User: The target is the Bacteriocin-protection, YdeI or OmpD-Associated protein from Actinomycetes.

Target sequence: MNEITARNAAEWEAWLAAHHDTTKEVWIRTAKKHSGIESIRPDEATEVALCFGWIDSHRRRVDETWFLQRYSPRRKGSHWSAANLTLAAQLIAAGRMRPAGLAEFTRAR

Starting antibody Fv, numbered sequentially along each chain: VH: QVQLVQSGAEVKKPGSSVKVSCKASGYIGIILLISWVRQAPGQGLEWMGRILVSYGAANYAQKFQGRVTITADKSTSTAYMELSSLRSEDTAVYYCARSSPYSYNYNALGYWGQGTTVTVSS VL: QSVLTQPPSASGTPGQRVTISCSGSSSNIGRNDVNWYQQLPGTAPKLLIYDNNKRARGVPDRFSGSKSGTSASLAISGLQSEDEADYYCAARDSSLSAVVFGGGIKLTVL

In silico complex, binder last:
């Protein structure tokens, strides 16, 4: 239902800065790698989402060019994968973690 | 009250390595983010990198990439900075500093160690 | 050459207001908060101002910080002899993925 596009991490970050604390979910319309269309990469999108305490989940196929990737705030008490803990720690060390993401990381343990 | 205590002064020959320790004590919480900052005689401050002690995740200034290794022992709340291939221009006071938990993105250095003088001479 | 530019020195007399400048770029001051440090001779730096304009614990209100565009300023009103020190601005630089400092400014109280 809520669907956006983002050409790069900066556009996605701007959207999250404006909506991360009031919106329950968003789907990013993402171009497949072979399309040649400028579109945020899923790993970039997940990385930026963690900075705001958001997480990726379901992915839906649209067609040969596009898919949708869902992002939403982490639920209270949700499990952190080892990969996400490692990525979050790296984001903190890099100074990229925002207060909302830091609060979720601190709450994990 | 948070305190950062560093290891003692070092005199080293060119080409060798130095490892400086920084032990944090007092109330630390879950986030202990330690930066290393050096200051050559008569010069300004230069950020070298930092580490999240509990996870060992480190970030390095590009200038020092490949020569500096920052590590931590979370059981003792201690961070270490090792600088290899020492040159005379590495002669400096080396500080560790803890990020203030109140600053946005933990970039403000709110608590500083006493400094460790490293002298590199033949 | 420091990434952030500060004049090398400034001076004032007791009671005066002094403003210390710091120039950066869009990759540092333009998108990231500025912190200020005071360093007295022979001592470790001390956090003075964080997040552009917030005073650290125990810092008198005659110290204030501000930021506009890619530049930042530290103002000291009611200058006192104990304010004689080196002052550094600092910010994260997003392009370098590192904290960068100004070259420092020596403030002399005449």
């Amino acid at each position: 239902m809520n669907e956006i596009t983002a050409r790069n991490a900066a556009e996605w970050e701007a959207w999250l800065a404006a909506h991360h604390d009031t919106t329950k979910e968003v789907w990013i319309r993402t171009a497949k790698k072979h399309s040649g269309i400028e579109s945020i990469r899923p790993d970039e999108a997940t990385e930026v989402a963690l900075c705001f305490g958001w997480i990726d989940s379901h992915r839906r196929r649209v067609d040969e060019t596009w898919f949708l990737q869902r992002y939403s705030p982490r639920r209270k008490g949700s499990h952190w994968s080892a990969a996400n803990l490692t990525l979050a720690a790296q984001l903190i060390a890099a100074g990229r973690m925002r207060p909302a993401g830091l609060a979720e990381f601190t709450r994990a343990r | 009250q948070v305190q950062l205590v560093q290891s003692g002064a070092e005199v080293k020959k060119p080409g060798s390595s130095v490892k400086v320790s920084c032990k944090a004590s007092g109330y630390i919480g879950i986030i202990l983010l330690i930066s290393w900052v050096r200051q050559a005689p008569g010069q300004g401050l230069e950020w070298m990198g930092r580490i999240l002690v509990s996870y060992g995740a480190a970030n390095y200034a590009q200038k020092f990439q490949g020569r500096v290794t920052i590590t931590a022992d979370k059981s003792t709340s201690t961070a270490y900075m090792e600088l290899s291939s020492l040159r005379s221009e590495d002669t400096a006071v080396y500080y560790c500093a803890r990020s203030s938990p109140y600053s946005y993105n933990y970039n403000a250095l709110g608590y500083w160690g006493q400094g460790t003088t490293v002298t590199v001479s033949s | 050459q420091s990434v952030l530019t500060q004049p090398p020195s400034a001076s004032g007399t007791p009671g005066q207001r002094v403003t210390i400048s710091c120039s950066g770029s869009s990759s540092n001051i333009g998108r990231n908060d500025v912190n200020w440090y005071q360093q007295l001779p022979g001592t470790a730096p001390k956090l003075l101002i964080y997040d552009n304009n917030k005073r650290a614990r125990g810092v008198p209100d005659r110290f204030s910080g501000s930021k506009s565009g890619t530049s930042a300023s530290l103002a000291i009103s009611g200058l006192q002899s104990e304010d004689e020190a080196d002052y550094y601005c600092a910010a994260r630089d997003s392009s370098l993925s590192a904290v960068v400092f100004g070259g420092g400014i020596k403030l002399t109280v005449l």

All structures and binding effects here come from a model's calculations rather than from measurement.

What does heavy-chain L52M do?

Advisor: L52, in CDR-H2, rests against target A89, I92 and F105. The replacement is predicted to destabilize the complex, so the starting design remains the incumbent. Methionine keeps those partners, while heavy-chain I31 reaches target I92 and heavy-chain Y55 reaches target L85. The contacts do not explain the loss, though branched leucine may fit this hydrophobic patch better than flexible methionine.

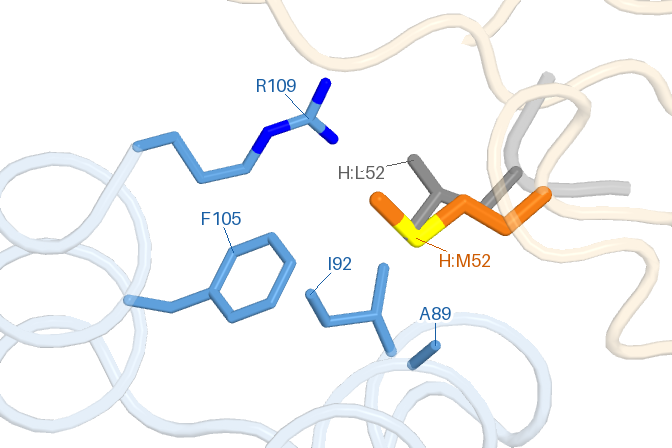
Heavy-chain L52M is shown with the old side chain gray, the new one orange, and target A89, I92, F105 and R109 blue. Dashes in these pictures mark polar contacts in a single prediction; the description keeps to bonds found in a majority of the models.

User: What about heavy-chain R50Y?

Advisor: R50, also in CDR-H2, hydrogen-bonds to the backbone of target A93 and A94 and leans on A93. Predicted affinity falls sharply, and arginine stays. The model cannot place this mutant reliably, so its contacts are unknown. Arginine probably suits the exposed carbonyls at this helix end in a way that rigid tyrosine cannot.

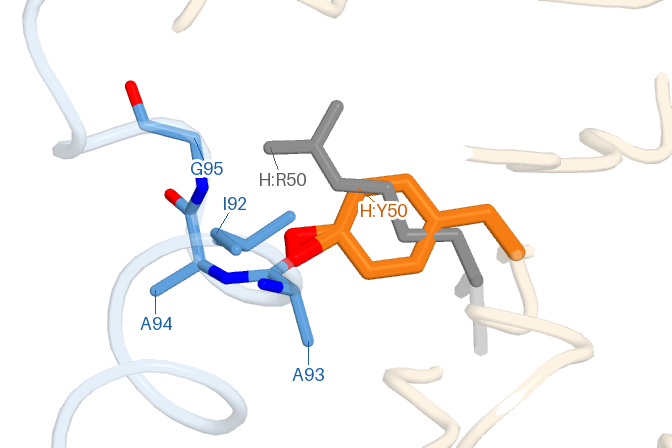
Heavy-chain R50Y is shown beside target I92, A93, A94 and G95.

User: How does light-chain V99S fare?

Advisor: V99, in CDR-L3, has no lasting contact with the target. The mutant scores above the incumbent and takes its place. Serine makes no steady contact either, but heavy-chain Y106 now meets target I92 and G95 and hydrogen-bonds to the backbone of target M97. The benefit may be indirect, through the positioning of CDR-H3.

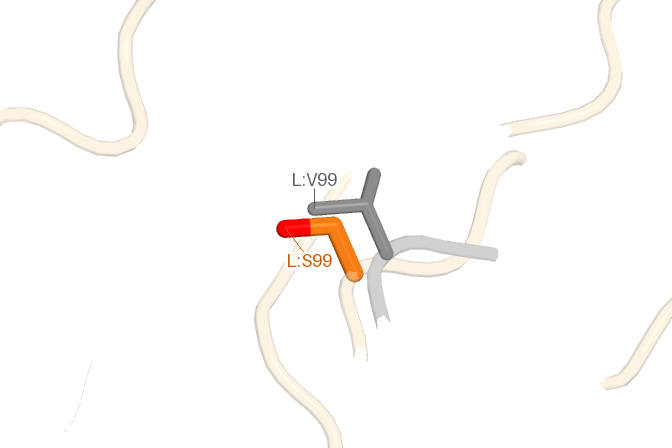
Light-chain V99S is shown with no target residue near enough to draw.

User: With that serine in place, what does heavy-chain Y104I do?

Advisor: Y104, in CDR-H3, lies against target P99. The predicted effect is neutral, so tyrosine stays. Isoleucine still covers P99, suggesting that this contact needs no aromatic ring. Heavy-chain R50 gains a hydrogen bond to the backbone of target I92, while heavy-chain L33 and Y106 lose their packing against I92, and Y106 also leaves target G95.

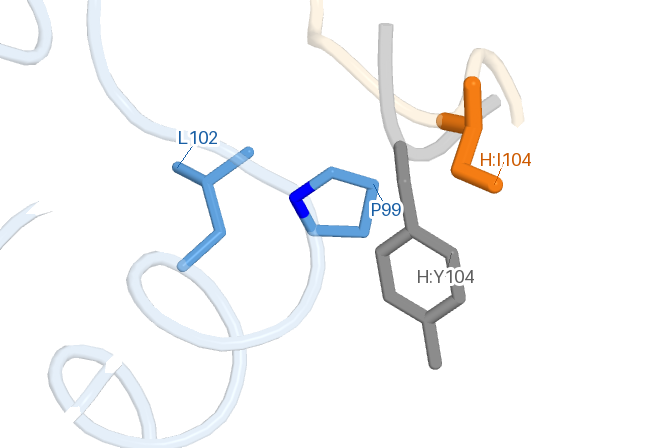
Heavy-chain Y104I is shown with target P99 and L102.

User: And heavy-chain Y55T?

Advisor: Y55, in CDR-H2, spans target A89 and F105. By the model, this mutant is far less likely to bind, and it is dropped. Threonine reaches only A89, and heavy-chain Y106 loses its contacts with target I92, G95 and M97. A short side chain apparently cannot bridge to F105 as the aromatic ring does.

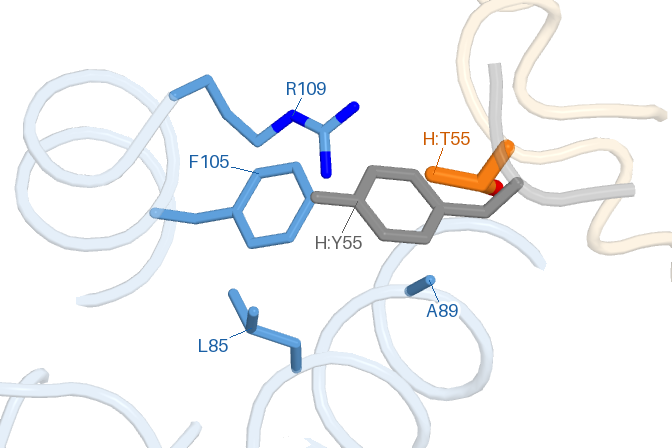
Heavy-chain Y55T is shown with target L85, A89, F105 and R109.

User: What happens with heavy-chain N107L?

Advisor: N107, in CDR-H3, only grazes target G95. The replacement is predicted to stabilize the complex and joins light-chain V99S in the incumbent. Leucine settles against G95, although heavy-chain I30 loses target R109 and heavy-chain Y106 loses its packing against target I92 and G95. Glycine leaves the loop backbone accessible, and a nonpolar side chain may cover it better.

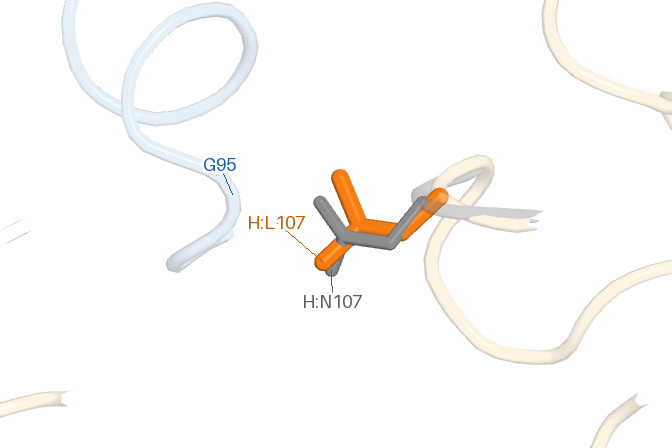
Heavy-chain N107L is shown next to target G95.

User: What does light-chain R92Q change?

Advisor: R92, in CDR-L3, hydrogen-bonds to the backbone of target A94 and touches target G95. The mutant scores about level with the incumbent and is not kept. Glutamine preserves both interactions, so the positive charge seems dispensable. Heavy-chain Y106 also gains packing against target I92 and hydrogen bonds to the backbone of target I92 and M97.

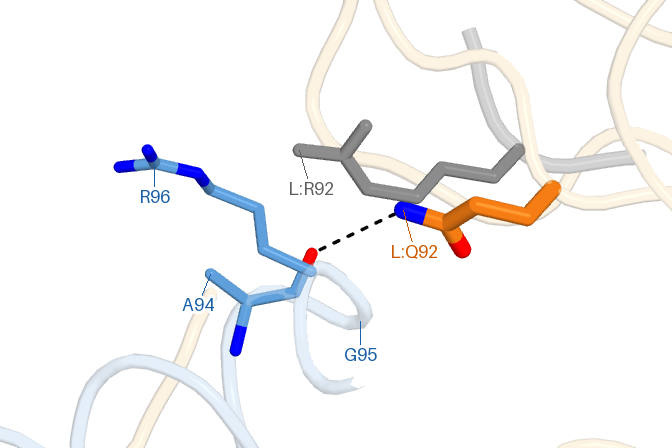
Light-chain R92Q is shown with target A94, G95 and R96.

User: And light-chain R92L, at the same position?

Advisor: This replaces the same arginine against target A94 and G95. Predicted affinity hardly moves, and the incumbent stands. Leucine retains G95 but gives up the hydrogen bond, while heavy-chain Y106 gains packing against target I92 and G95 and a bond to the I92 backbone. Either the lost bond matters little or these gains offset it.

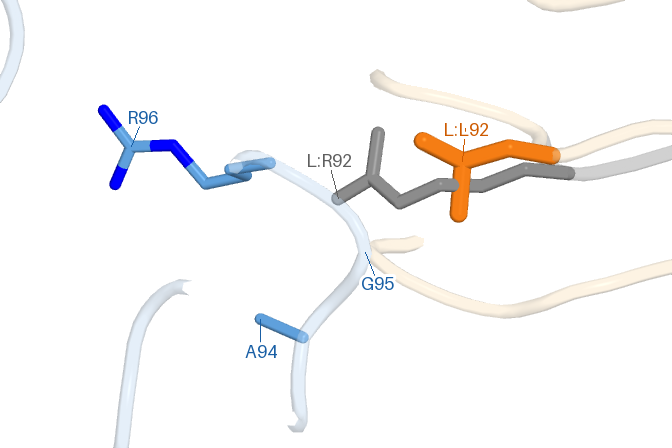
Light-chain R92L is shown with target A94, G95 and R96.

User: What does heavy-chain Y104I do now that heavy-chain L107 is present?

Advisor: Y104 still rests on target P99. The predicted effect is again neutral, and tyrosine remains. Isoleucine holds the same contact, this time with no shifts elsewhere, which supports the idea that either side chain supplies enough nonpolar surface for the proline.

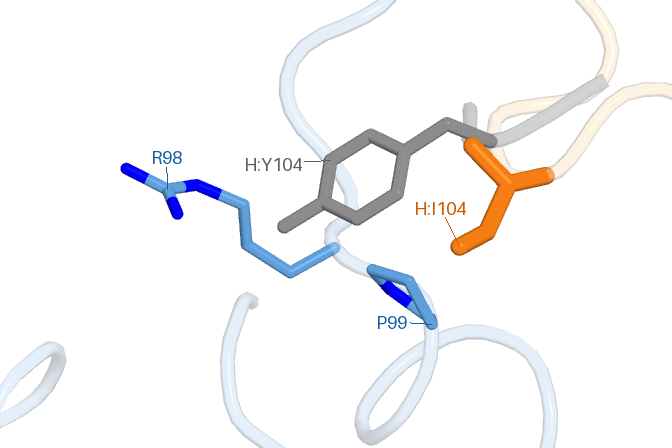
Heavy-chain Y104I is shown with target R98 and P99.

User: How about heavy-chain A57N?

Advisor: A57, in CDR-H2, sits against target A89 and Q90. The mutant scores below the incumbent, so alanine stays. Asparagine touches the same residues, leaving no obvious explanation in the contacts. A larger, polar group may be costly to bury so close to the helix.

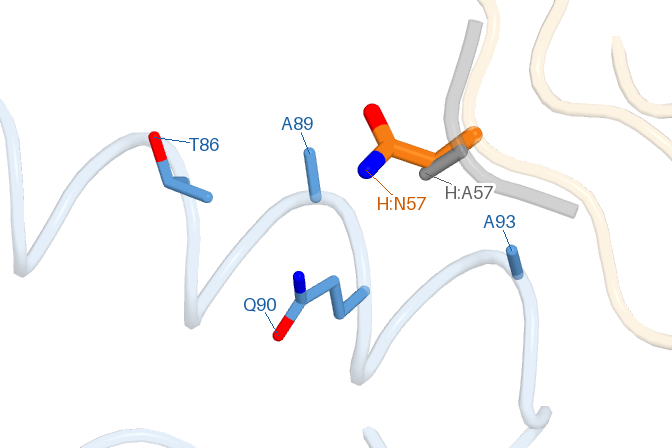
Heavy-chain A57N is shown with target T86, A89, Q90 and A93.

User: What is the effect of heavy-chain I30T?

Advisor: I30, in CDR-H1, contacts target T106. By the model, the mutant is about as likely to bind, and it is not adopted. Threonine only brushes T106, and heavy-chain R50 loses its packing against target A93. Close contact with T106 therefore seems to contribute little.

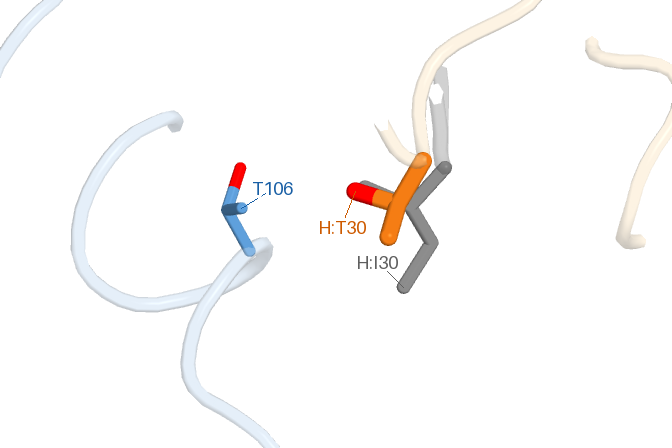
Heavy-chain I30T is shown beside target T106.

User: And heavy-chain N105S?

Advisor: N105, in CDR-H3, lightly skims target G95, M97 and L102. Predicted affinity is essentially unchanged, so asparagine remains. Serine has no persistent target contact. Heavy-chain I31 gains target L102 and heavy-chain Y106 gains packing and a backbone hydrogen bond at target I92, while heavy-chain Y104 loses target P99. These shifts may balance out.

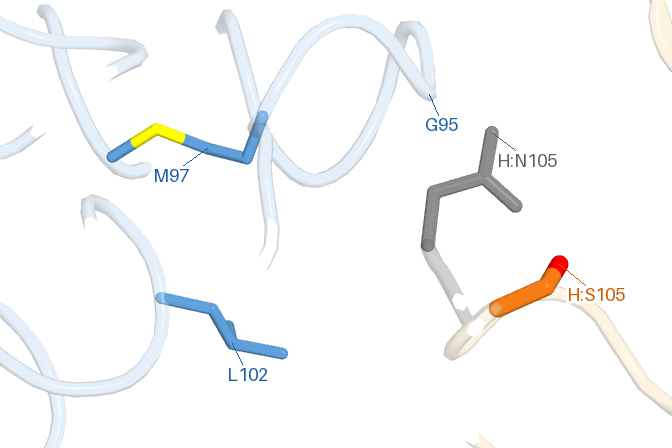
Heavy-chain N105S is shown with target G95, M97 and L102.

User: What comes of heavy-chain L33F?

Advisor: L33, in CDR-H1, meets target I92. The predicted effect is strongly negative, and leucine is retained. No dependable bound arrangement emerges, so the cause is uncertain. Both side chains are hydrophobic, which suggests that the bulkier ring does not fit the space.

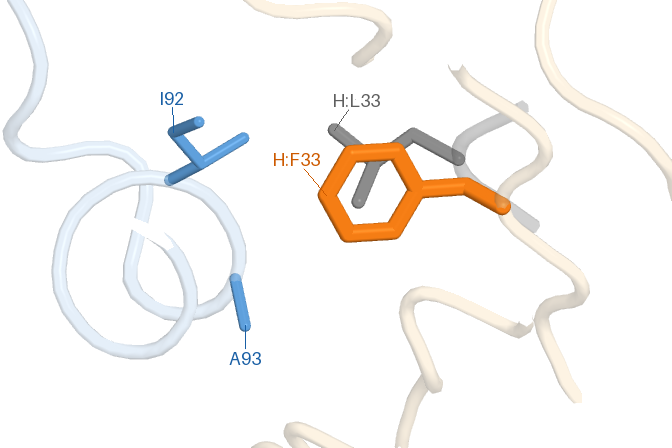
Heavy-chain L33F is shown with target I92 and A93.

User: How does heavy-chain Y55V compare with the incumbent?

Advisor: Here Y55 touches target L85, A89 and F105. The replacement is predicted to destabilize the complex and is set aside. Valine keeps only A89, although light-chain R92 picks up target R96. Polar threonine and nonpolar valine both lose F105, so reach or aromatic character probably matters here.

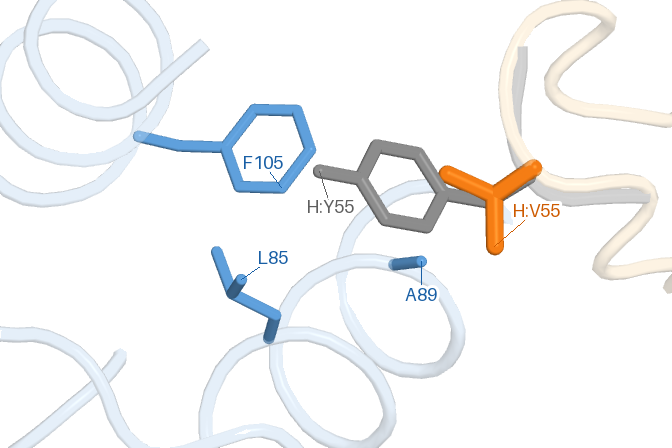
Heavy-chain Y55V is shown with target L85, A89 and F105.

User: What about heavy-chain S99N?

Advisor: S99, at the base of CDR-H3, makes no sustained target contact. Predicted affinity rises, and this mutant becomes the incumbent. Asparagine also stays off the target, but heavy-chain I30, I31 and Y104 all gain contact with target L102, while heavy-chain L33 loses target I92. The replacement may help arrange the loops around L102.

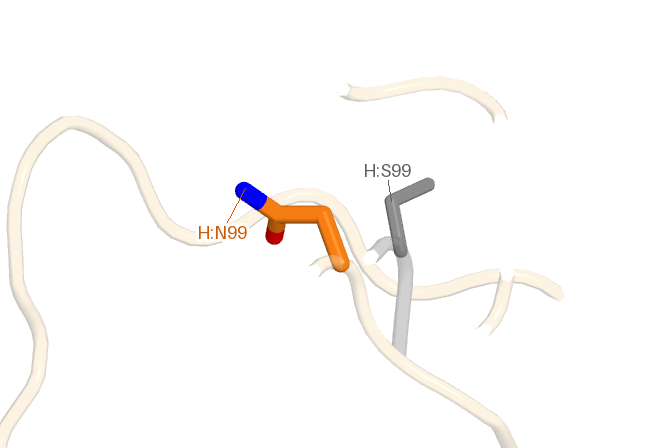
Heavy-chain S99N is shown with no target residue near enough to draw.

User: And heavy-chain S103I?

Advisor: S103, in CDR-H3, also lacks a steady target partner. The mutant scores about the same as the incumbent, so serine stays. Isoleucine finds no partner either, and heavy-chain I30 and I31 lose target L102. Those particular contacts therefore seem insufficient to explain the predicted gain from heavy-chain S99N.

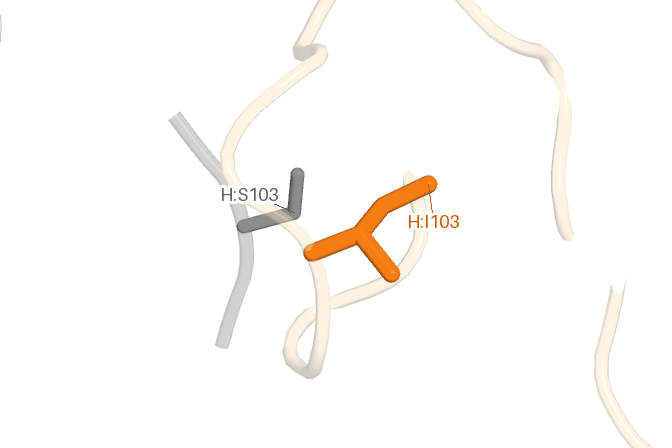
Heavy-chain S103I is shown with no target residue within drawing range.

User: Which design is best overall, and what does this target want from a binder?

Advisor: The best design combines light-chain V99S with heavy-chain N107L and S99N. It scores far above the start, and its interface is predicted with confidence.

Its sequence is: VH: QVQLVQSGAEVKKPGSSVKVSCKASGYIGIILLISWVRQAPGQGLEWMGRILVSYGAANYAQKFQGRVTITADKSTSTAYMELSSLRSEDTAVYYCARNSPYSYNYLALGYWGQGTTVTVSS VL: QSVLTQPPSASGTPGQRVTISCSGSSSNIGRNDVNWYQQLPGTAPKLLIYDNNKRARGVPDRFSGSKSGTSASLAISGLQSEDEADYYCAARDSSLSASVFGGGIKLTVL

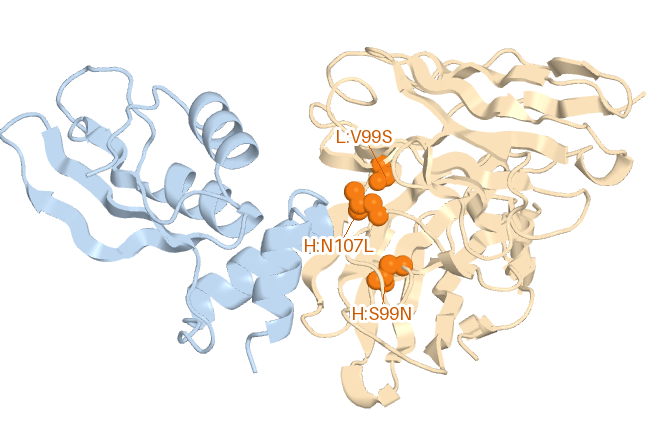
The whole final complex is shown with the target pale blue, the binder pale orange and the side chains that differ from the start as orange spheres.

The predictions favor nonpolar cover over target A89, I92, L102 and F105, together with hydrogen bonds to the target backbone at A93, A94, G95 and M97. On the heavy chain, that means arginine at 50 for the helix end, leucine at 52, a long aromatic side chain at 55 and a small one at 57. Heavy-chain Y106 and L107 cover the target loop around G95, with Y106 also supplying backbone bonds. Light-chain serine and heavy-chain asparagine at their respective positions 99 are favored too, probably for shaping the binding loops.

The model tolerates the replacements tried at heavy-chain 30, 103, 104 and 105 and at light-chain 92. On the heavy chain it disfavors methionine at 52, valine at 55 and asparagine at 57, and most strongly phenylalanine at 33, tyrosine at 50 and threonine at 55.